# Designing a minibinder against Rpn6

How can a small protein cover greasy side chains while also satisfying the charges around them? That is the problem posed by this helical site on the N-terminal domain-containing protein Rpn6, a 26S proteasome subunit, where leucines, valines and a phenylalanine lie among basic and acidic residues.

Target sequence: MAAAAVVEFQREASIDILHSIVKRDIQENDEEAVQVKEQSILELGSLLAKTGQAAELGGLLKYVRPFLNSISKAKAARLVRSLLDLFLDMEAATGQEVELCLDGEIA

Starting binder, 77 residues: SRRRRRRRRILRFARAQIRKFRKQIRKLRRILRKLENGEELTEEELDILENPEDIVEEIMDMFQQIVEFLEEFRRGN

Predicted starting complex, target first:
Amino acid sequence: MAAAAVVEFQREASIDILHSIVKRDIQENDEEAVQVKEQSILELGSLLAKTGQAAELGGLLKYVRPFLNSISKAKAARLVRSLLDLFLDMEAATGQEVELCLDGEIA
Amino acid sequence: SRRRRRRRRILRFARAQIRKFRKQIRKLRRILRKLENGEELTEEELDILENPEDIVEEIMDMFQQIVEFLEEFRRGN
Repeated sequence: MAAAAVVEFQREASIDILHSIVKRDIQENDEEAVQVKEQSILELGSLLAKTGQAAELGGLLKYVRPFLNSISKAKAARLVRSLLDLFLDMEAATGQEVELCLDGEIA
Repeated sequence: SRRRRRRRRILRFARAQIRKFRKQIRKLRRILRKLENGEELTEEELDILENPEDIVEEIMDMFQQIVEFLEEFRRGN
């Protein structure tokens, strides 16, 4: 089995694990649990963006909404800004595809 | 050809939606950076941030529409 197949399996397992951590209810005063959930949201978002899973990245935001109320406004702003950067990265690739198709249709 | 013209109209609409999405995201990103740093926000910026949960939902809806539109384009070929 090639190293690429092992990496792909590990990525899929990481997404499943991160989904479970993101969905888990936590105590708002448990600072360690809050930090783990925040990091897991960012890691899951990054993996979804890197693999082009736009619908799943959009779905992640639904799980994030109640979590935003359990952290400070500054942390919430930072988390949302980081997630917006992931959307911009994905949109850049999509926008390039649309521009290339338009060039081909004109030619 | 009529087929090529239809495809161009669809792609121009997608491009317009992508530009709108990009502009909205960059605007929100600037506002959130200001909020994170404690910078003073304008009245317009404060109105946008009145419901942070609604901002997230709006972004999700806009992005979902773009994805669905492109999938329709690929199927409609």

Every structure and every verdict on binding here comes from computation, and none from measurement.

The binder meets the target mainly through its first and third helices. Each variant is made from the running best and compared with it.

## 1. Leu11Ala

If the Leu11Ala variant were built, would it beat the running best at binding the target? Probably not; they are predicted to be even. Leu11, in the binder's first helix, rests against target Cys101 and Leu102. Alanine keeps only the Leu102 contact, and binder Arg7 loses its salt bridge to target Glu105. A large side chain seems dispensable here in this pose. The starting design stays.

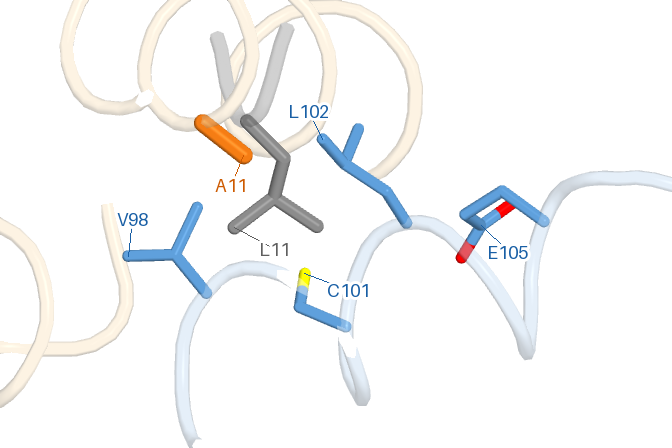
Leu11Ala, with the old side chain gray, the new one orange, and target Val98, Cys101, Leu102 and Glu105 blue. Throughout, dashed lines are the polar contacts of just the one model drawn; the discussion ignores those that don't recur across predictions.

## 2. Leu11Gln and Leu32Trp

Do Leu11Gln and Leu32Trp compromise recognition of the target? Yes, predicted recognition suffers. The variant has no reliable placement, so its contacts cannot be read. Glutamine brings a polar group to a greasy contact, while tryptophan may be too bulky where binder Leu32 meets target Ala77, Val80 and Arg81. Either could be responsible, and both are dropped.

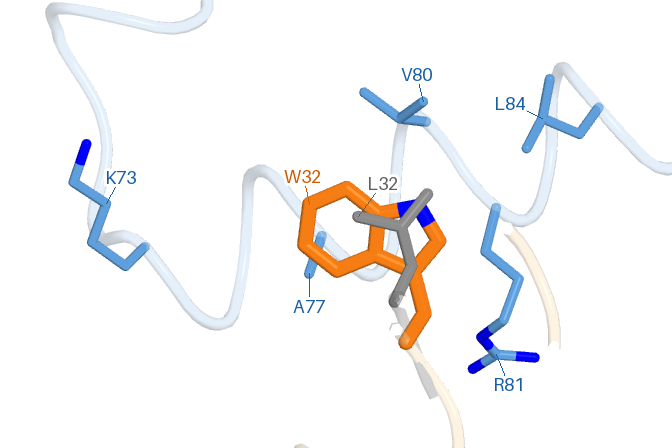
Leu32Trp, laid onto the earlier pose, with target Lys73, Ala77, Val80, Arg81 and Leu84.

## 3. Glu53Gly

Does Glu53Gly improve or worsen binding? It is predicted to improve it. Glu53, in the binder's third helix, only grazes target Arg65 and Asn69, and glycine similarly brushes Arg65 and Leu68. Elsewhere, binder Arg29 gains contact with target Leu84 and binder Val56 with target Leu83, although binder Glu36 loses its salt bridge to target Arg78. Removing the side chain may let the helices settle differently, but the local contacts do not explain the gain. This variant becomes the running best.

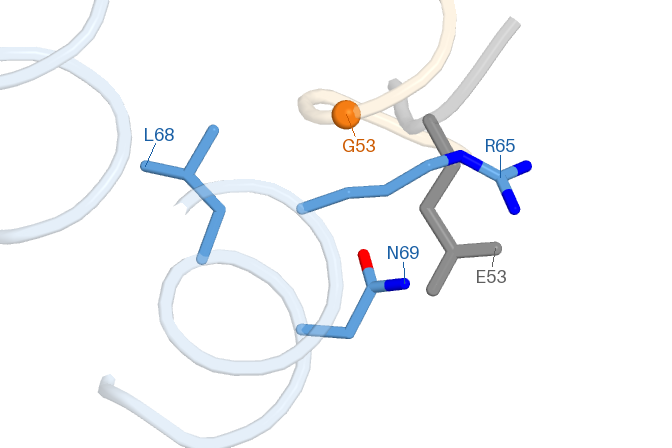
Glu53Gly beside target Arg65, Leu68 and Asn69.

## 4. Phe21Leu and Glu36Asp

Is the variant with Phe21Leu and Glu36Asp better, worse or tied? Worse, by prediction, with no dependable pose. Binder Phe21 lies against target Phe87 and Glu91, while binder Glu36 touches target Ala77 and Arg78 and pairs with Arg81. Both replacements keep the general chemistry but shorten the reach, which might loosen either contact. Neither is kept.

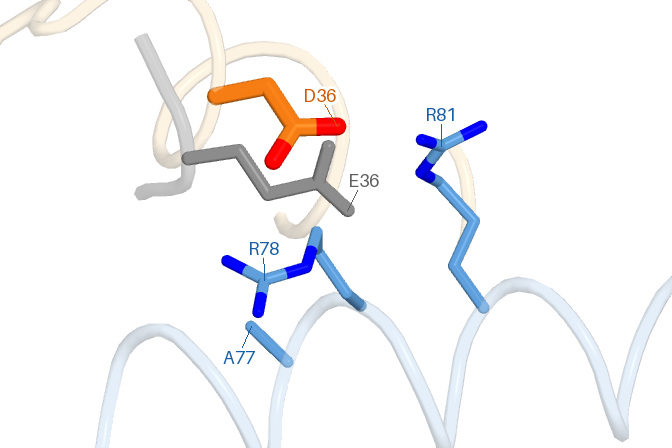
Glu36Asp, laid onto the earlier pose, with target Ala77, Arg78 and Arg81.

## 5. Leu32Glu and Glu57Asp

What do Leu32Glu and Glu57Asp do to affinity? Predicted affinity decreases, and the binder's position becomes uncertain. The first mutation puts a charge where leucine covers target Ala77, Val80 and Arg81. The second shortens the acid that pairs with target Arg65. Burying a charge is often costly, but this variant cannot separate the two effects. The running best stands.

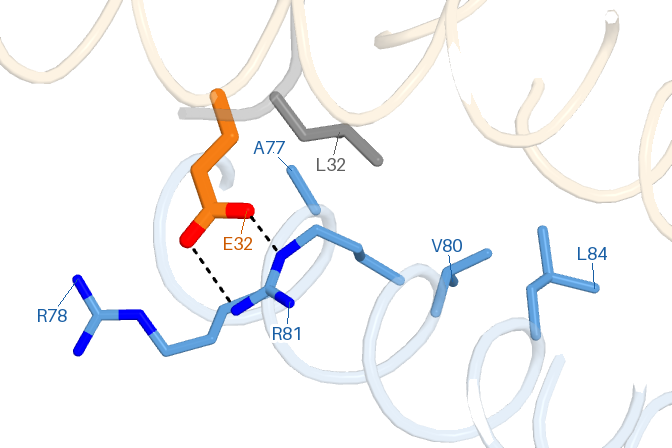
Leu32Glu near target Ala77, Arg78, Val80, Arg81 and Leu84.

## 6. Leu70Arg

Would a Leu70Arg variant outdo the running best? Probably not; it is expected to fall short. Leu70, late in the binder's third helix, sits against target Thr94 and Val98. Arginine merely skims Thr94, and the recently gained contacts with target Leu83 and Leu84 disappear. In this pose, it apparently gives up nonpolar contact without finding a polar partner. It is set aside.

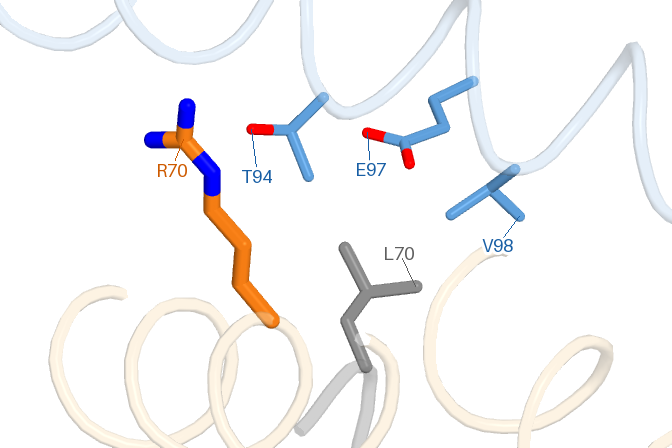
Leu70Arg with target Thr94, Glu97 and Val98.

## 7. Ile18Phe

Does Ile18Phe impair recognition of the target? Yes, according to the prediction. At this first-helix position, both side chains touch target Glu91, Thr94 and Val98. The losses lie elsewhere: binder Arg29, Val56 and Ile59 part from target Leu84, Leu83 and Phe87, respectively. The larger ring may prop the surfaces apart, and isoleucine stays.

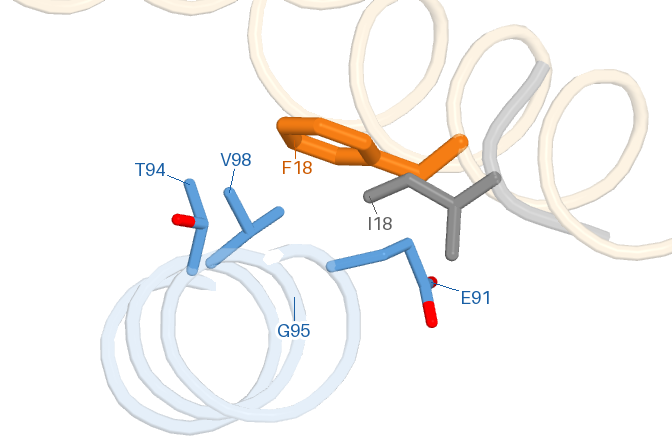
Ile18Phe among target Glu91, Thr94, Gly95 and Val98.

## 8. Ile59Met

Does Ile59Met help or hurt binding? Neither; it looks neutral in the model. Methionine, in the binder's third helix, touches target Leu84 and Phe87 just as isoleucine does. This nonpolar patch seems to accept either a branched or a flexible chain. The running best is unchanged.

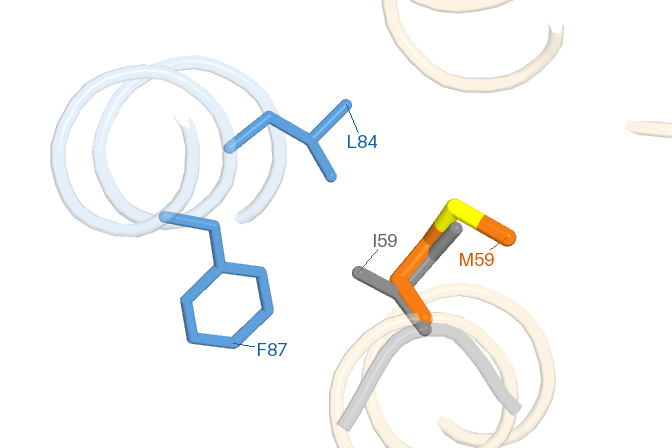
Ile59Met beside target Leu84 and Phe87.

## 9. Ile55Phe

How does Ile55Phe rate: better, worse or a tie? It is computed to be worse. Binder Ile55 makes only glancing contact with target Val80, and with phenylalanine no trustworthy pose emerges. A light contact need not mean spare room: the ring may crowd the target or the binder's own helices. The mutation is discarded.

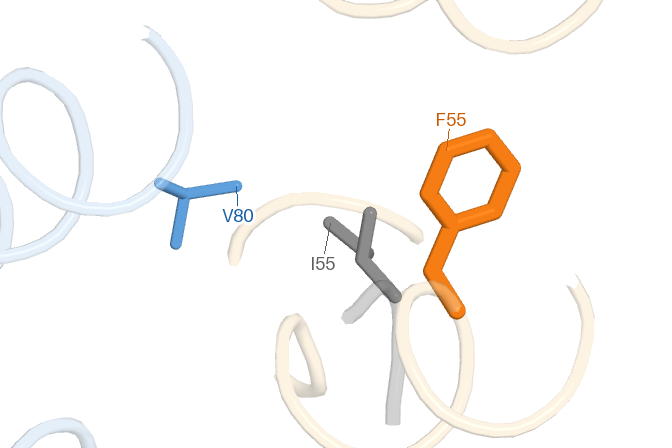
Ile55Phe, laid onto the earlier pose, near target Val80.

## 10. Ile59Met and Leu70Arg

How do Ile59Met and Leu70Arg together affect affinity? Predicted affinity increases, and the binder shifts on the target. Met59 reaches target Leu61 as well as Leu84 and Phe87. Arg70 now lies against target Cys101 and hydrogen-bonds to its backbone. Binder Arg7 pairs with target Asp103, while binder Ile10 and Ala14 meet target Leu102 and Val98, though a few older contacts at this end go.

Separately, these mutations gave a tie and a loss. Together they seem to favor a pose in which arginine has a polar partner. Both enter the running best.

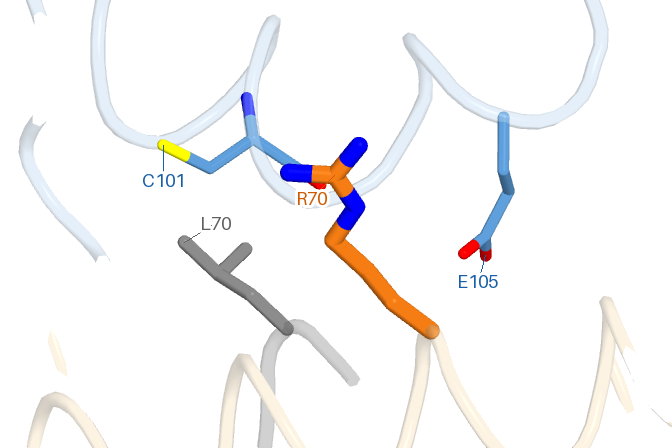
Leu70Arg, with the old binder laid onto the new pose, near target Cys101 and Glu105.

## 11. Phe21Trp and Leu28Ala

Would a variant with Phe21Trp and Leu28Ala bind better than the running best? Probably not; the prediction puts it behind. Binder Phe21 nestles against target Leu84, Phe87 and Leu88, whereas tryptophan finds no lasting contact. Binder Leu28 covers target Val80 and Arg81, whereas alanine only brushes Leu84. The pose moves, perhaps because one side chain is too large, the other too small, or both. Neither is retained.

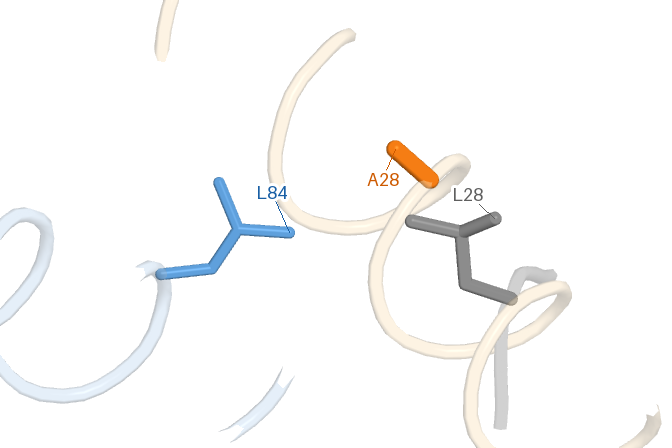
Leu28Ala, with the old binder laid onto the new pose, near target Leu84.

## 12. Leu49Asn and Glu57Leu

Is recognition compromised by Leu49Asn and Glu57Leu? Yes, it is predicted to suffer severely. Leu49, in the binder's second helix, leans on target Lys73, a contact asparagine does not hold. Leucine at binder position 57 still touches target Arg65 but cannot form a salt bridge. The pose shifts, and the binder's Arg7, Ile10 and Ala14 lose contacts. Either mutation could drive this, and both are rejected.

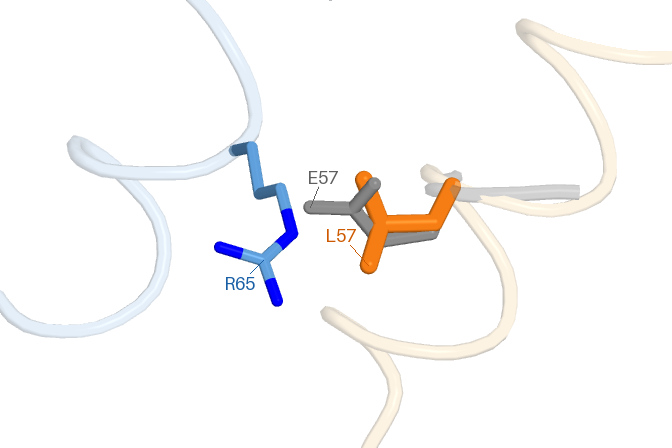
Glu57Leu beside target Arg65.

## 13. Pro52Tyr and Ile66Val

Do Pro52Tyr and Ile66Val strengthen or weaken binding? They weaken predicted binding greatly. Binder Pro52 fits against target Leu68 and Ala76, while tyrosine meets Arg65 and Val80 in a displaced pose. Binder Ile66 contacts target Cys101 and Leu102, while the shorter valine just grazes Thr94. The fit changes at both ends of the third helix, so the blame cannot be divided. The running best remains.

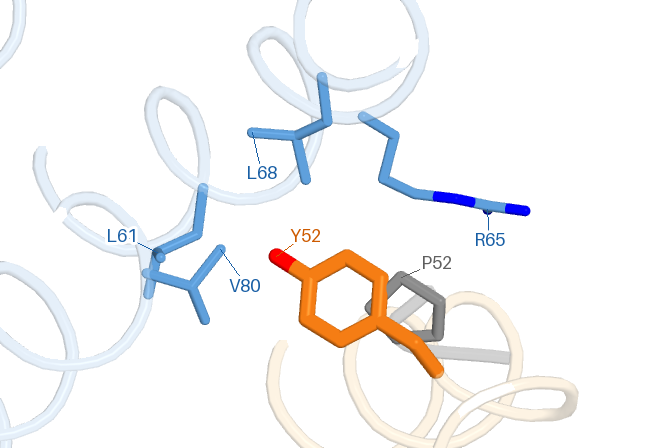
Pro52Tyr, with the old binder laid onto the new pose, near target Leu61, Arg65, Leu68 and Val80.

## 14. Arg15Gln and Phe63Ala

Do Arg15Gln and Phe63Ala make a better variant, a worse one or a tie? A predicted tie. Binder position 15 loses its salt bridge to target Glu99. Binder position 63 gives up target Ala54 and Leu61, keeping Phe87. New contacts from binder Met59 to target Leu83 and binder Ile66 to target Glu91 may compensate, but with further losses along the first helix, the contacts do not fully explain the tie. Neither mutation is adopted.

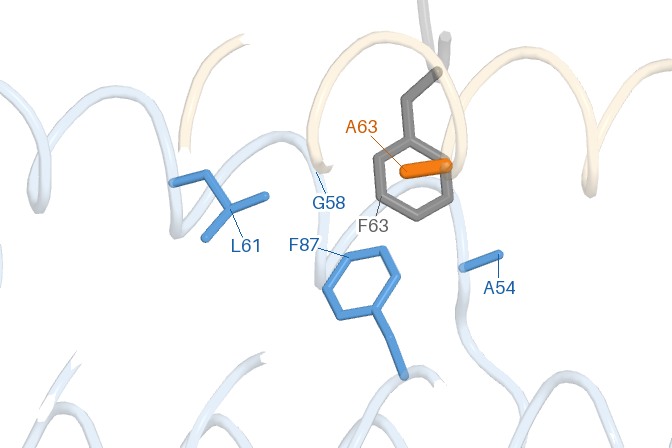
Phe63Ala with target Ala54, Gly58, Leu61 and Phe87.

## 15. Glu57Asp and Val67Met

What effect do Glu57Asp and Val67Met have on affinity? Computed affinity rises. Aspartate keeps the salt bridge to target Arg65, and methionine lightly touches target Ala55, where valine had no consistent contact. Binder Val56 gains target Val80 and binder Met60 gains target Arg65, while some other contacts lapse. The shorter acid may draw the third helix closer, but neither mutation can be credited alone. Both join the running best.

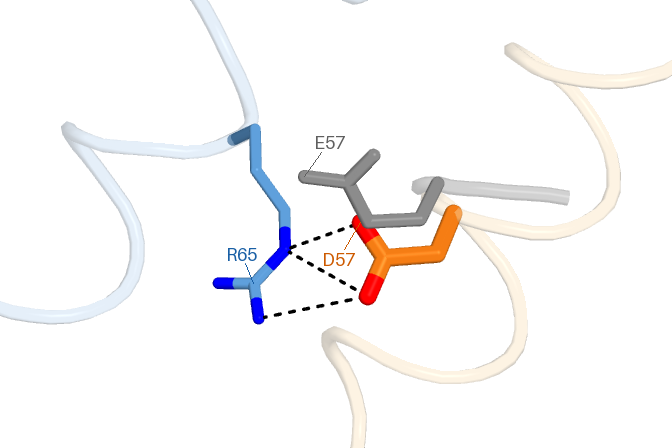
Glu57Asp beside target Arg65.

## 16. Ile18Phe and Leu32Glu

If built, would a variant with Ile18Phe and Leu32Glu surpass the running best? Probably not; it is modelled as weaker. Binder position 18 trades target Phe87 for Leu88. Binder Glu32 forms salt bridges with target Arg78 and Arg81 but loses leucine's contact with Ala77, and binder Arg29 ends up near the like-charged Arg81. New salt bridges evidently do not guarantee a gain. Since Ile18Phe already lost alone, glutamate need not be the cause. Both are dropped.

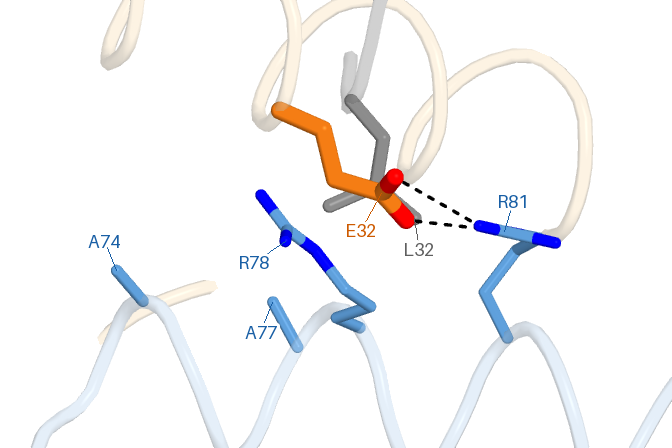
Leu32Glu with target Ala74, Ala77, Arg78 and Arg81.

## 17. Arg7Ile

Does Arg7Ile harm recognition of the target? Yes, the model suggests it does. Arg7, early in the binder's first helix, forms salt bridges with target Glu99 and Asp103. Isoleucine touches target Leu102 instead, while binder Ile10 and Leu11 lose that residue. This acidic edge appears to suit a long, positive side chain, and arginine stays.

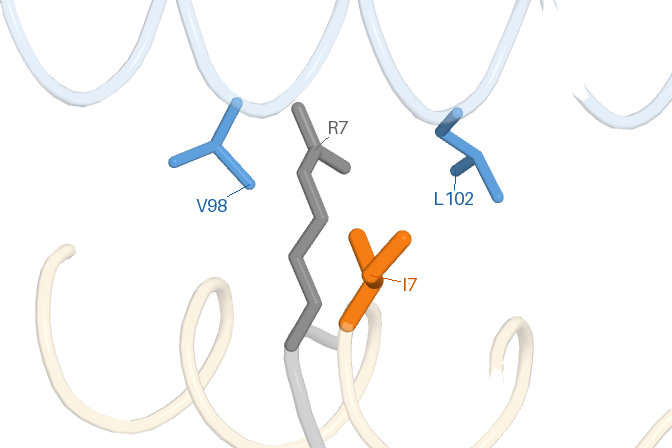
Arg7Ile, with the old binder laid onto the new pose, near target Val98 and Leu102.

## 18. Arg70Ile

Does Arg70Ile improve or worsen binding? It worsens predicted binding sharply. Binder Arg70 hydrogen-bonds to the backbone of target Cys101 and lies against Cys101, Leu102 and Gly104. Isoleucine's side chain cannot make that bond and only skims target Thr94 and Val98 as the pose shifts. Arginine, unhelpful before Met59 was present, now appears to anchor this end of the binder. It is retained.

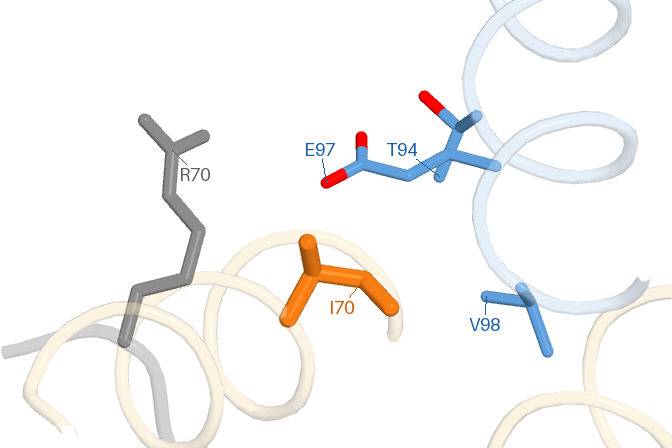
Arg70Ile, with the old binder laid onto the new pose, near target Thr94, Glu97 and Val98.

## What this target wants from a binder

The best design overall is variant 15, carrying Glu53Gly, Glu57Asp, Ile59Met, Val67Met and Leu70Arg. It is predicted to bind far better than the start, with a confidently modelled interface.

Final sequence: SRRRRRRRRILRFARAQIRKFRKQIRKLRRILRKLENGEELTEEELDILENPGDIVDEMMDMFQQIMEFREEFRRGN

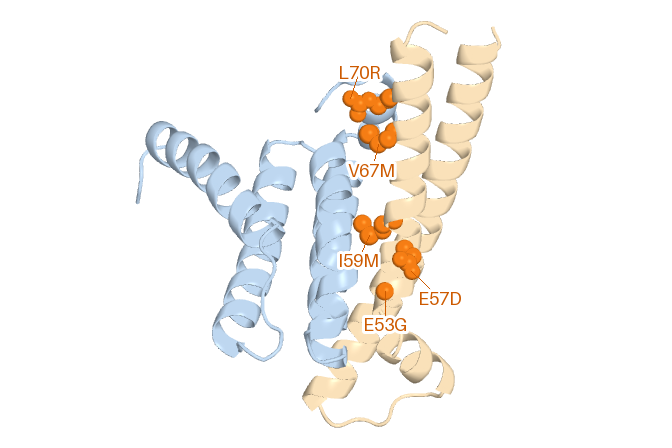
The final complex, with the target pale blue, the binder pale orange and side chains that differ from the start as orange spheres.

The predictions favor a closely fitted nonpolar center. Binder Ile18, Phe21, Ile25, Met59 and Met62 cover target Leu61, Leu84, Phe87 and Leu88. Binder Leu32, Pro52 and Ile55 extend the cover to target Ala76, Ala77 and Val80, while binder Ile10, Leu11 and Ile66 gather around target Leu102.

Around this center, the predictions favor matched polar partners: arginine at binder position 7 for target Glu99 and Asp103, an acid at 57 for target Arg65, and arginine at 70 for the backbone of target Cys101, provided Met59 accompanies it. Glycine is preferred to glutamate at binder position 53, while Arg15 and Phe63 look less essential.

The predictions discourage phenylalanine at binder positions 18 and 55, and isoleucine in place of the arginines at 7 and 70. Changes at 21, 28, 32, 36, 49, 52 and 66 also call for caution, although each lost only alongside another mutation.